# Tuning a minibinder against a probable chorismate pyruvate-lyase

The target was a probable chorismate pyruvate-lyase from sulfur-oxidizing symbionts, possibly just one domain of that protein. The starting design was a 67-residue minibinder.

Target sequence: MSKREAVWMPMRRLHLRSVPGNVEAWLSDPDSLTQRLTDYCSGRFHVRLLNQEWTRPLESERQVLMMAMGERGLVREVELWCDSTPLVFARTVIPVSSMKGRVRGLTVLGNRPLGAVLFNDRSTQRELFEVAELRNNNRLFRRANQALAEPADILWGRRTRFRYAGQPLLVHEIFLPTIVSEKA

Starting design: QDPMSAEELEMYIEIKEDALKALKKRAKLLEKAGMEESDEYLNTKAFIVREKKKIKQLKKELKEVLQ

A model of the two together, with the target as the first chain:
């Protein structure tokens, strides 16, 4: 059976009745997640690399990035960790058509945080910001849950289309329940 | 998924090789810092092995396309 994508919407459409207050604080923060997590973790923050492949992205990702039919992108999936605790699953899509100039530098990050590069560059603009409640066995939900010893029933995520050095890319950040229990 | 052209494969191989160099440098820094038992180091080393294997696979595909 095909897996479904999450339903992405503006923050105001994600009705707050079901979102825990501390999760809402992470979802709604417009600033650098990398910097916030680094501060939270007192410098023990690190990135665990899961995947970096050229592939065709998900349908909604192609539409949001305005990619041509059949166009490949570099799909990078990582977990953001504090010590031995996973806090965030992140998925980044960089269209092949965006891989010019400084954007090619994003392909050699390895396990360096993407946010450190994006938010230290004055060209970086946040264009589209969406949130989702993740349930069921959709692809992002399943990928994010792989970090957890016990799968969560509900996860919340955000995604942002950035323009970096004139080129679009899409970053998803799925917050794991461990982020809530560590610092609530 | 459609096969990649020679041009696409060459670009992807270049990107993978550059990323592999960055991973090797990171592994050396972690060794120097005495962090060989850390999750980060173990993940970096595992990914280096995986990326080497993928690069070999891609070069094989490129050779077939170029023939």
């Amino acid at each position: 059976m095909s897996k479904r994508e999450a339903v992405w919407m503006p923050m105001r459409r994600l009705h707050l009745r079901s979102v825990p207050g501390n999760v809402e604080a992470w979802l709604s923060d417009p600033d650098s997640l990398t910097q916030r997590l680094t501060d939270y973790c007192s410098g023990r923050f690190h990135v665990r690399l899961l995947n970096q492949e050229w592939t065709r992205p998900l349908e909604s990702e192609r539409q949001v990035l305005m990619m041509a039919m059949g166009e490949r992108g570099l799909v990078r999936e990582v977990e953001l960790w504090c010590d031995s605790t996973p806090l965030v699953f992140a998925r980044t899509v960089i269209p092949v058509s965006s891989m010019k100039g400084r954007v090619r530098g994003l392909t050699v990050l390895g396990n360096r945080p993407l946010g450190a590069v994006l938010f230290n560059d004055r060209s970086t603009q946040r264009e589209l910001f969406e949130v989702a409640e993740l349930r069921n066995n959709n692809r992002l939900f399943r990928r994010a849950n792989q970090a957890l010893a016990e799968p969560a029933d509900i996860l919340w995520g955000r995604r942002t289309r950035f323009r970096y050095a004139g080129q679009p890319l899409l970053v998803h950040e799925i917050f794991l329940p461990t982020i809530v229990s560590e610092k609530a | 998924q459609d096969p990649m052209s020679a041009e696409e494969l060459e670009m992807y191989i270049e990107i993978k090789e550059d990323a592999l160099k960055a991973l090797k440098k990171r592994a050396k820094l972690l060794e120097k810092a005495g962090m060989e038992e850390s999750d980060e180091y173990l993940n970096t080393k595992a990914f280096i092995v995986r990326e080497k294997k993928k690069i070999k696979q891609l070069k094989k595909e490129l050779k077939e396309v170029l023939q």

The binder met the target with two helices and its N-terminal loop. Helix 1 rested M11 and I15 on the target's W54 and paired E14 and K16 with the target's R104 and E53. Helix 2 followed the target's strand residues, with the binder's F47 lying over L49, L50 and N51. From the loop, D2 reached the target's R56 and R72.

All structures and binding effects described here were computed, not measured. Each mutant carried one swap in the binder and was compared with the running best, which at first was the starting design.

## 1. K16R

K16R was predicted to be very harmful. On helix 1, the lysine had hydrogen-bonded to the backbone of the target's Q52 and formed a salt bridge with E53. With arginine, the binder could not be placed reliably. The positive charge was preserved, so the site may have depended on the lysine's reach and compact tip.

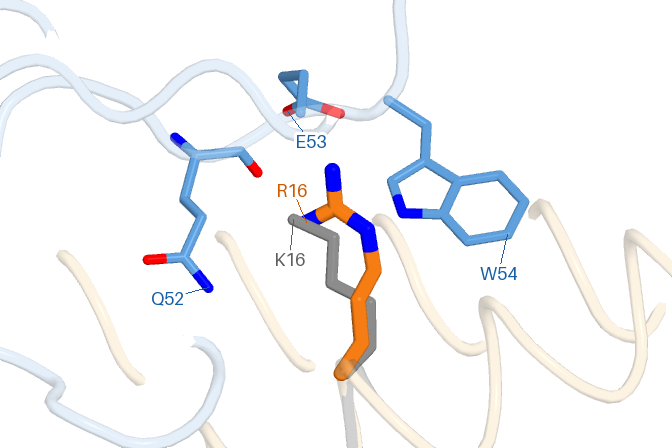
K16R laid onto the earlier design's pose beside the target's Q52, E53 and W54, with the old side chain gray, the new one orange and target residues blue. These views use one predicted model apiece and draw its polar contacts as dashes; a bond that most other predictions lack is treated as absent in the text.

## 2. M11R

For M11R, the prediction was severely harmful. The methionine on helix 1 had nestled against the target's W54 and M99, whereas the mutant had no trustworthy binding mode. Pressing a charge into such a greasy patch probably cost the arginine its surrounding water with little in return.

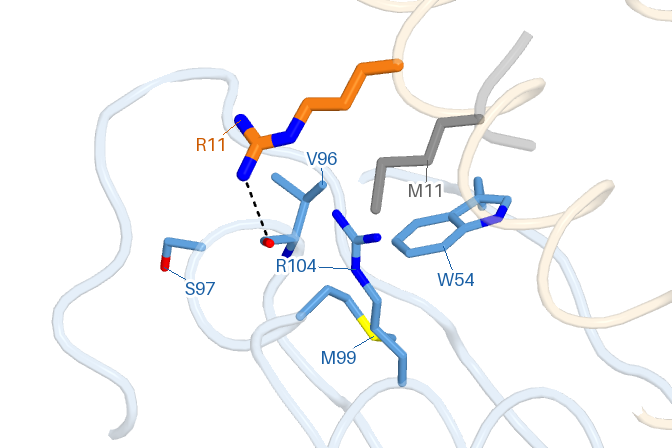
M11R near the target's W54, V96, S97, M99 and R104.

## 3. M11F

M11F was predicted to be helpful and became the running best. Phenylalanine kept the contacts with the target's W54 and M99 and also reached V96. A nonpolar side chain less floppy than methionine plausibly suited this hydrophobic patch. Nearby, the binder's Y12 gave up its hydrogen bonds to the target's E53 and W54 backbone and leaned on R72, so the effect extended beyond the swapped residue.

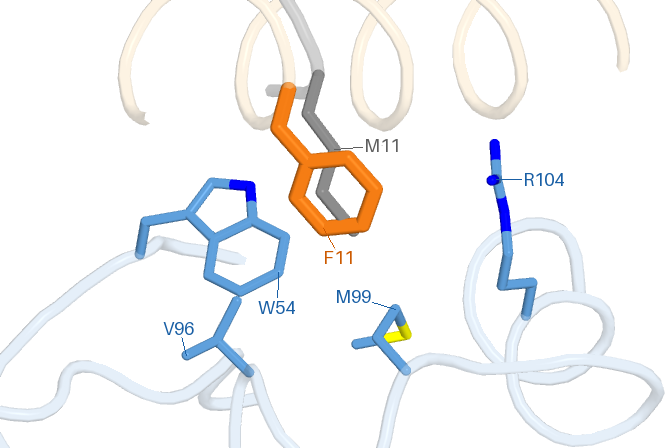
M11F among the target's W54, V96, M99 and R104.

## 4. K54I

The swap K54I came out as strongly harmful in the prediction. The binder's K54, on helix 2, had lain against the target's E53 and formed a salt bridge with it. Isoleucine made no lasting contact with the target. Because the binder's own E51 also sat near E53, the lysine may have been offsetting repulsion between these acids, which a short, uncharged side chain could not do.

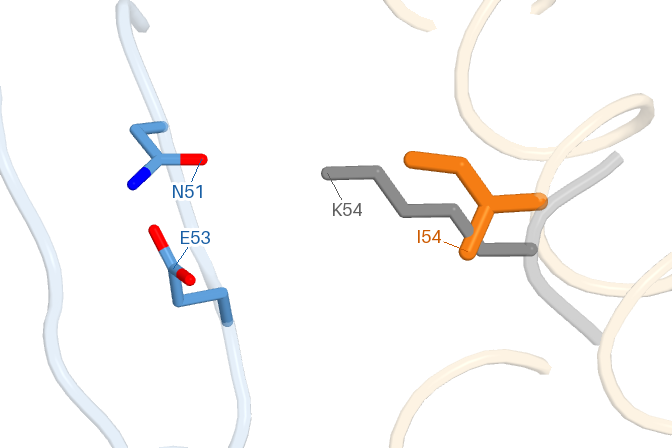
The binder's K54I swap beside the target's N51 and E53.

## 5. D2Y

D2Y was expected to be highly harmful. In the running best, this loop residue had hydrogen-bonded through its backbone to the target's R72, and the mutant's placement was uncertain. Tyrosine could in principle make the same backbone bond, so that contact did not explain the result. A small acid may simply have suited the neighborhood of the target's R56 and R72 better than a bulky ring.

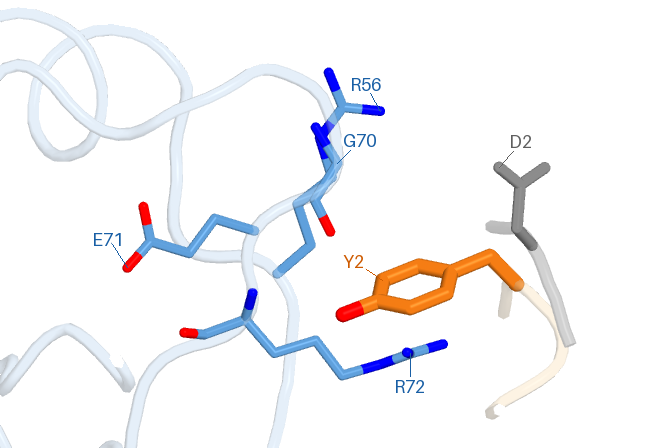
D2Y laid onto the earlier design's pose near the target's R56, G70, E71 and R72.

## 6. D18H

A large harmful effect was predicted for D18H. The aspartate on helix 1 had formed a salt bridge with the target's R104, while histidine instead touched V108. Elsewhere, some contacts appeared and others vanished, including that of the binder's F47 with the target's L50. Most likely, the new packing could not repay the loss of a negative partner for R104.

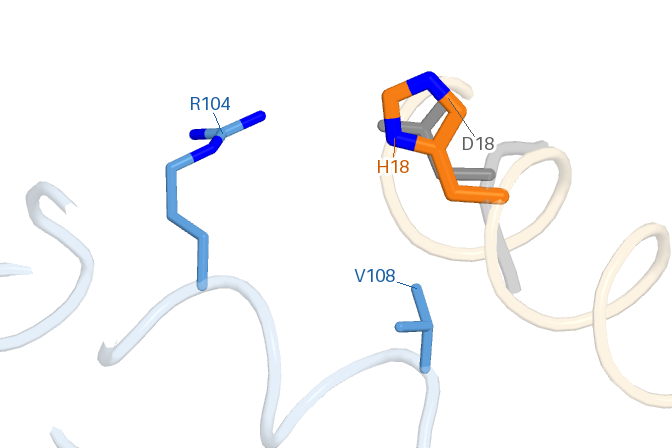
D18H with the target's R104 and V108.

## 7. F11Y

F11Y was predicted to be very harmful. Phenylalanine had sat against the target's W54, V96 and M99, but tyrosine left the binder without a dependable position. The only addition was a hydroxyl group. Taken with the arginine mutant, this suggested that the patch tolerated polar groups poorly, although the extra length may also have caused crowding.

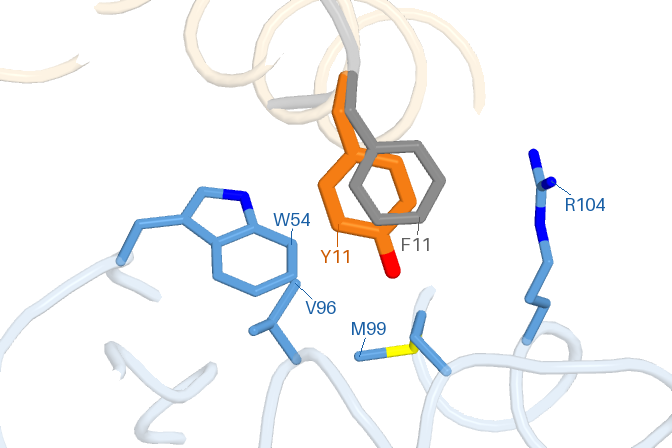
F11Y laid onto the earlier design's pose among the target's W54, V96, M99 and R104.

## 8. F47Y

The calculation marked F47Y as severely harmful. On helix 2, the phenylalanine had covered the target's strand at L49, L50 and N51. No convincing arrangement of the complex emerged with tyrosine. A ring lying close against a strand may have left a hydroxyl neither room nor a hydrogen-bond partner.

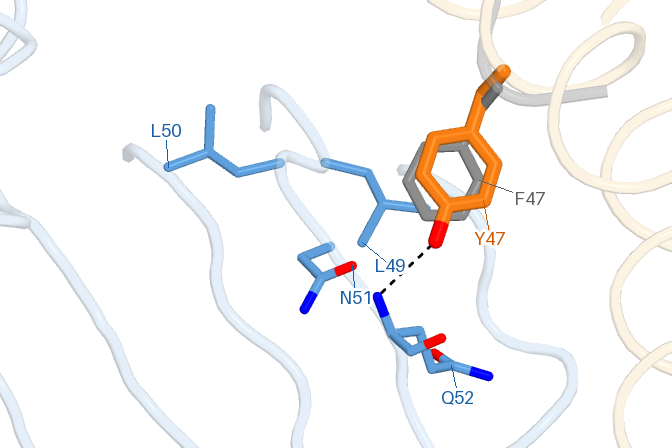
F47Y beside the target's L49, L50, N51 and Q52.

## 9. A22R

With A22R, the predicted effect was strongly harmful. The alanine on helix 1 had touched the target's helical residue V108, and the arginine mutant could not be positioned with confidence. When a side chain as short as alanine already reaches the target, there is often little spare space, so a long, charged replacement probably did not fit.

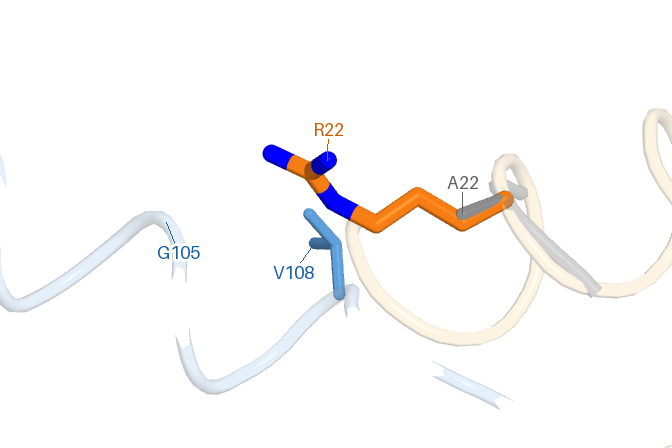
A22R laid onto the earlier design's pose near the target's G105 and V108.

## 10. R26Q

The prediction for R26Q was helpful, and it joined M11F in the running best. The arginine on helix 1 had only grazed the target's N111. Glutamine settled against G110 and N111, hydrogen-bonding to the backbone of L109 and N111 as well as to the N111 side chain. Its shorter, neutral amide can both donate and accept hydrogen bonds, which likely suited this exposed loop. The binder's T44 lost its own bond to N111, while its E40 gained a salt bridge with the target's R44.

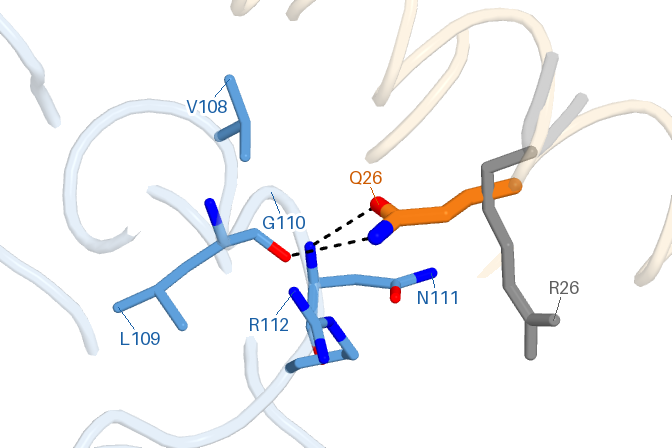
R26Q alongside the target's V108, L109, G110, N111 and R112.

## 11. L23A

L23A was computed to be highly harmful. The leucine on helix 1 had rested on the target's G110, and with alanine the binder's location became doubtful. Glycine has no side chain, so the binder must supply the bulk to make contact there. Trimming the leucine probably left a gap, and may also have weakened the binder's own packing.

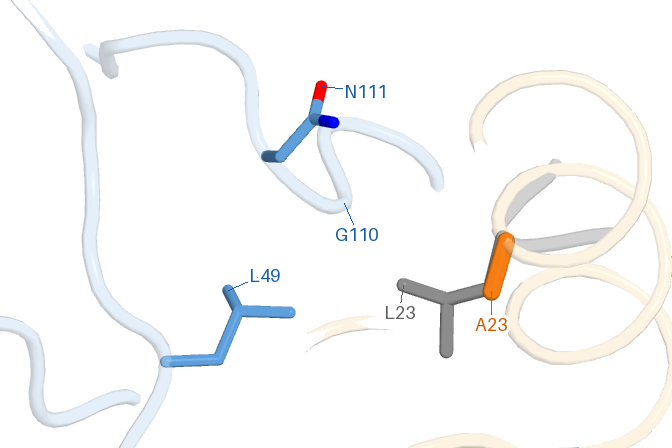
L23A laid onto the earlier design's pose near the target's L49, G110 and N111.

## 12. A19P

A19P was predicted to be harmful, though not drastically. Alanine had just brushed the target's Q52, T107 and V108, whereas proline pressed on L49 and Q52. Meanwhile, the binder's F11 lost touch with the target's M99, and I15 with W54. Proline lacks the backbone NH that a helix relies on, so it may have distorted helix 1 and loosened these hydrophobic contacts.

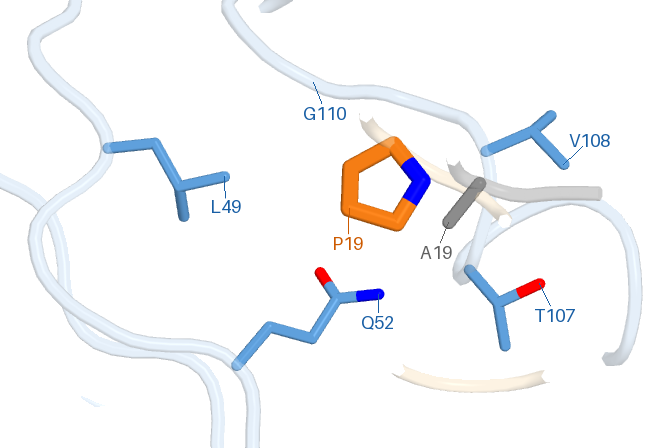
A19P amid the target's L49, Q52, T107, V108 and G110.

## 13. F11L

F11L was predicted to be harmless but no improvement, so phenylalanine stayed. Leucine touched only the target's W54, giving up V96 and M99, while the binder's Q1 picked up contacts with the target's T55 and R56. Neither an aromatic ring nor the reach to V96 therefore seemed essential. Across the swaps at this position, what appeared to matter most was a nonpolar side chain against W54.

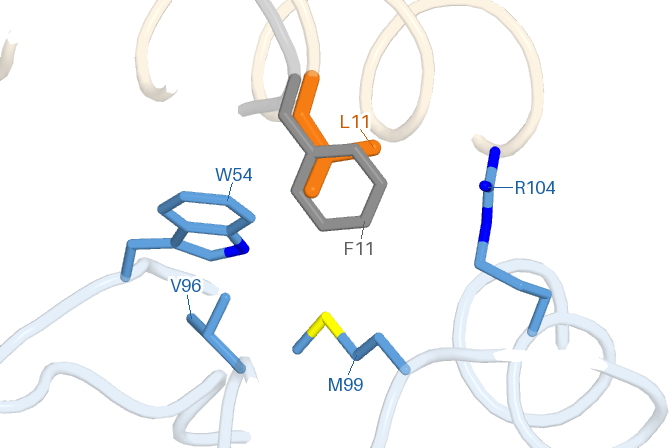
F11L among the target's W54, V96, M99 and R104.

## 14. K54R

The prediction rated K54R harmless, with no gain, and the running best kept its lysine. Arginine preserved the packing and salt bridge with the target's E53, though not the hydrogen bond that lysine had by then formed with N51. Set beside the isoleucine mutant, this suggested that a long, positive side chain mattered more here than the exact shape of its tip.

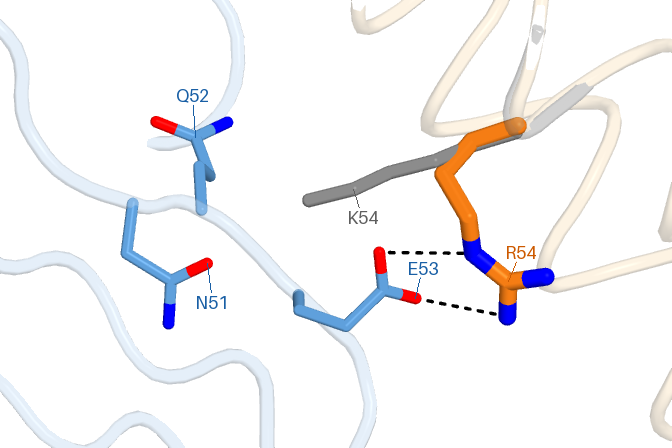
The binder's K54R swap near the target's N51, Q52 and E53.

## 15. D39E

D39E was expected to be harmless, making no clear difference, and was not carried forward. The aspartate on helix 2 had scarcely reached the target's R48, while the longer glutamate formed a salt bridge with it. Such a pairing may add little if it stays exposed to water, which competes for both charges.

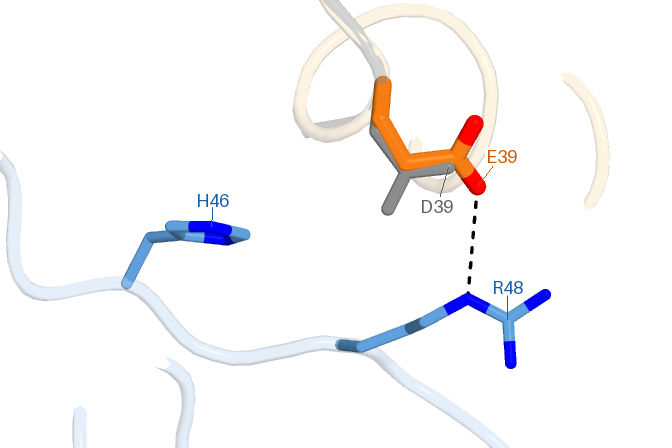
D39E beside the target's H46 and R48.

## What the target asked of a binder

The best design overall was M11F+R26Q, which was predicted to bind far better than the start and had a confidently modelled interface.

Final design: QDPMSAEELEFYIEIKEDALKALKKQAKLLEKAGMEESDEYLNTKAFIVREKKKIKQLKKELKEVLQ

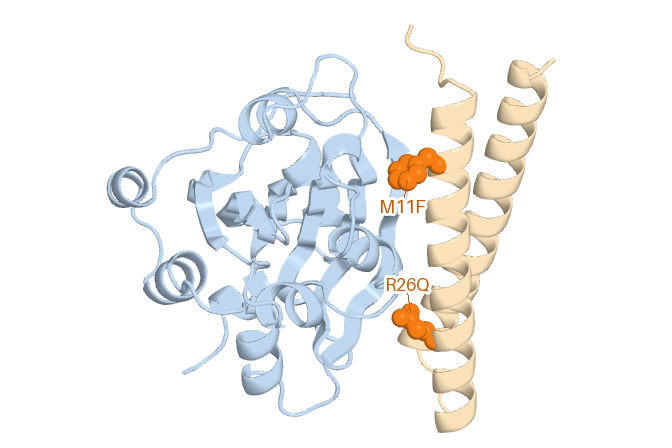
The final complex, with the target pale blue, the binder pale orange and the side chains that differ from the start shown as orange spheres.

The predictions favored nonpolar side chains at the heart of the interface: phenylalanine or leucine at binder position 11 against the target's W54, phenylalanine at 47 over the L49–N51 strand, and leucine at 23 on G110. Small alanines were preferred to the alternatives tried at 19 and 22.

Around these, the predictions favored well-matched polar partners. Glutamine at binder position 26 suited the target's L109–N111 loop. Lysine at 16 and either lysine or arginine at 54 answered the target's E53, while aspartates at 18 and 2 faced R104 and the R56/R72 region.

They disfavored hydroxyls on the rings at 11 and 47, arginine at 11, 16 or 22, proline at 19, shrinking L23, and removing the charge at 2, 18 or 54. An extra salt bridge to the target's R48 brought no predicted benefit.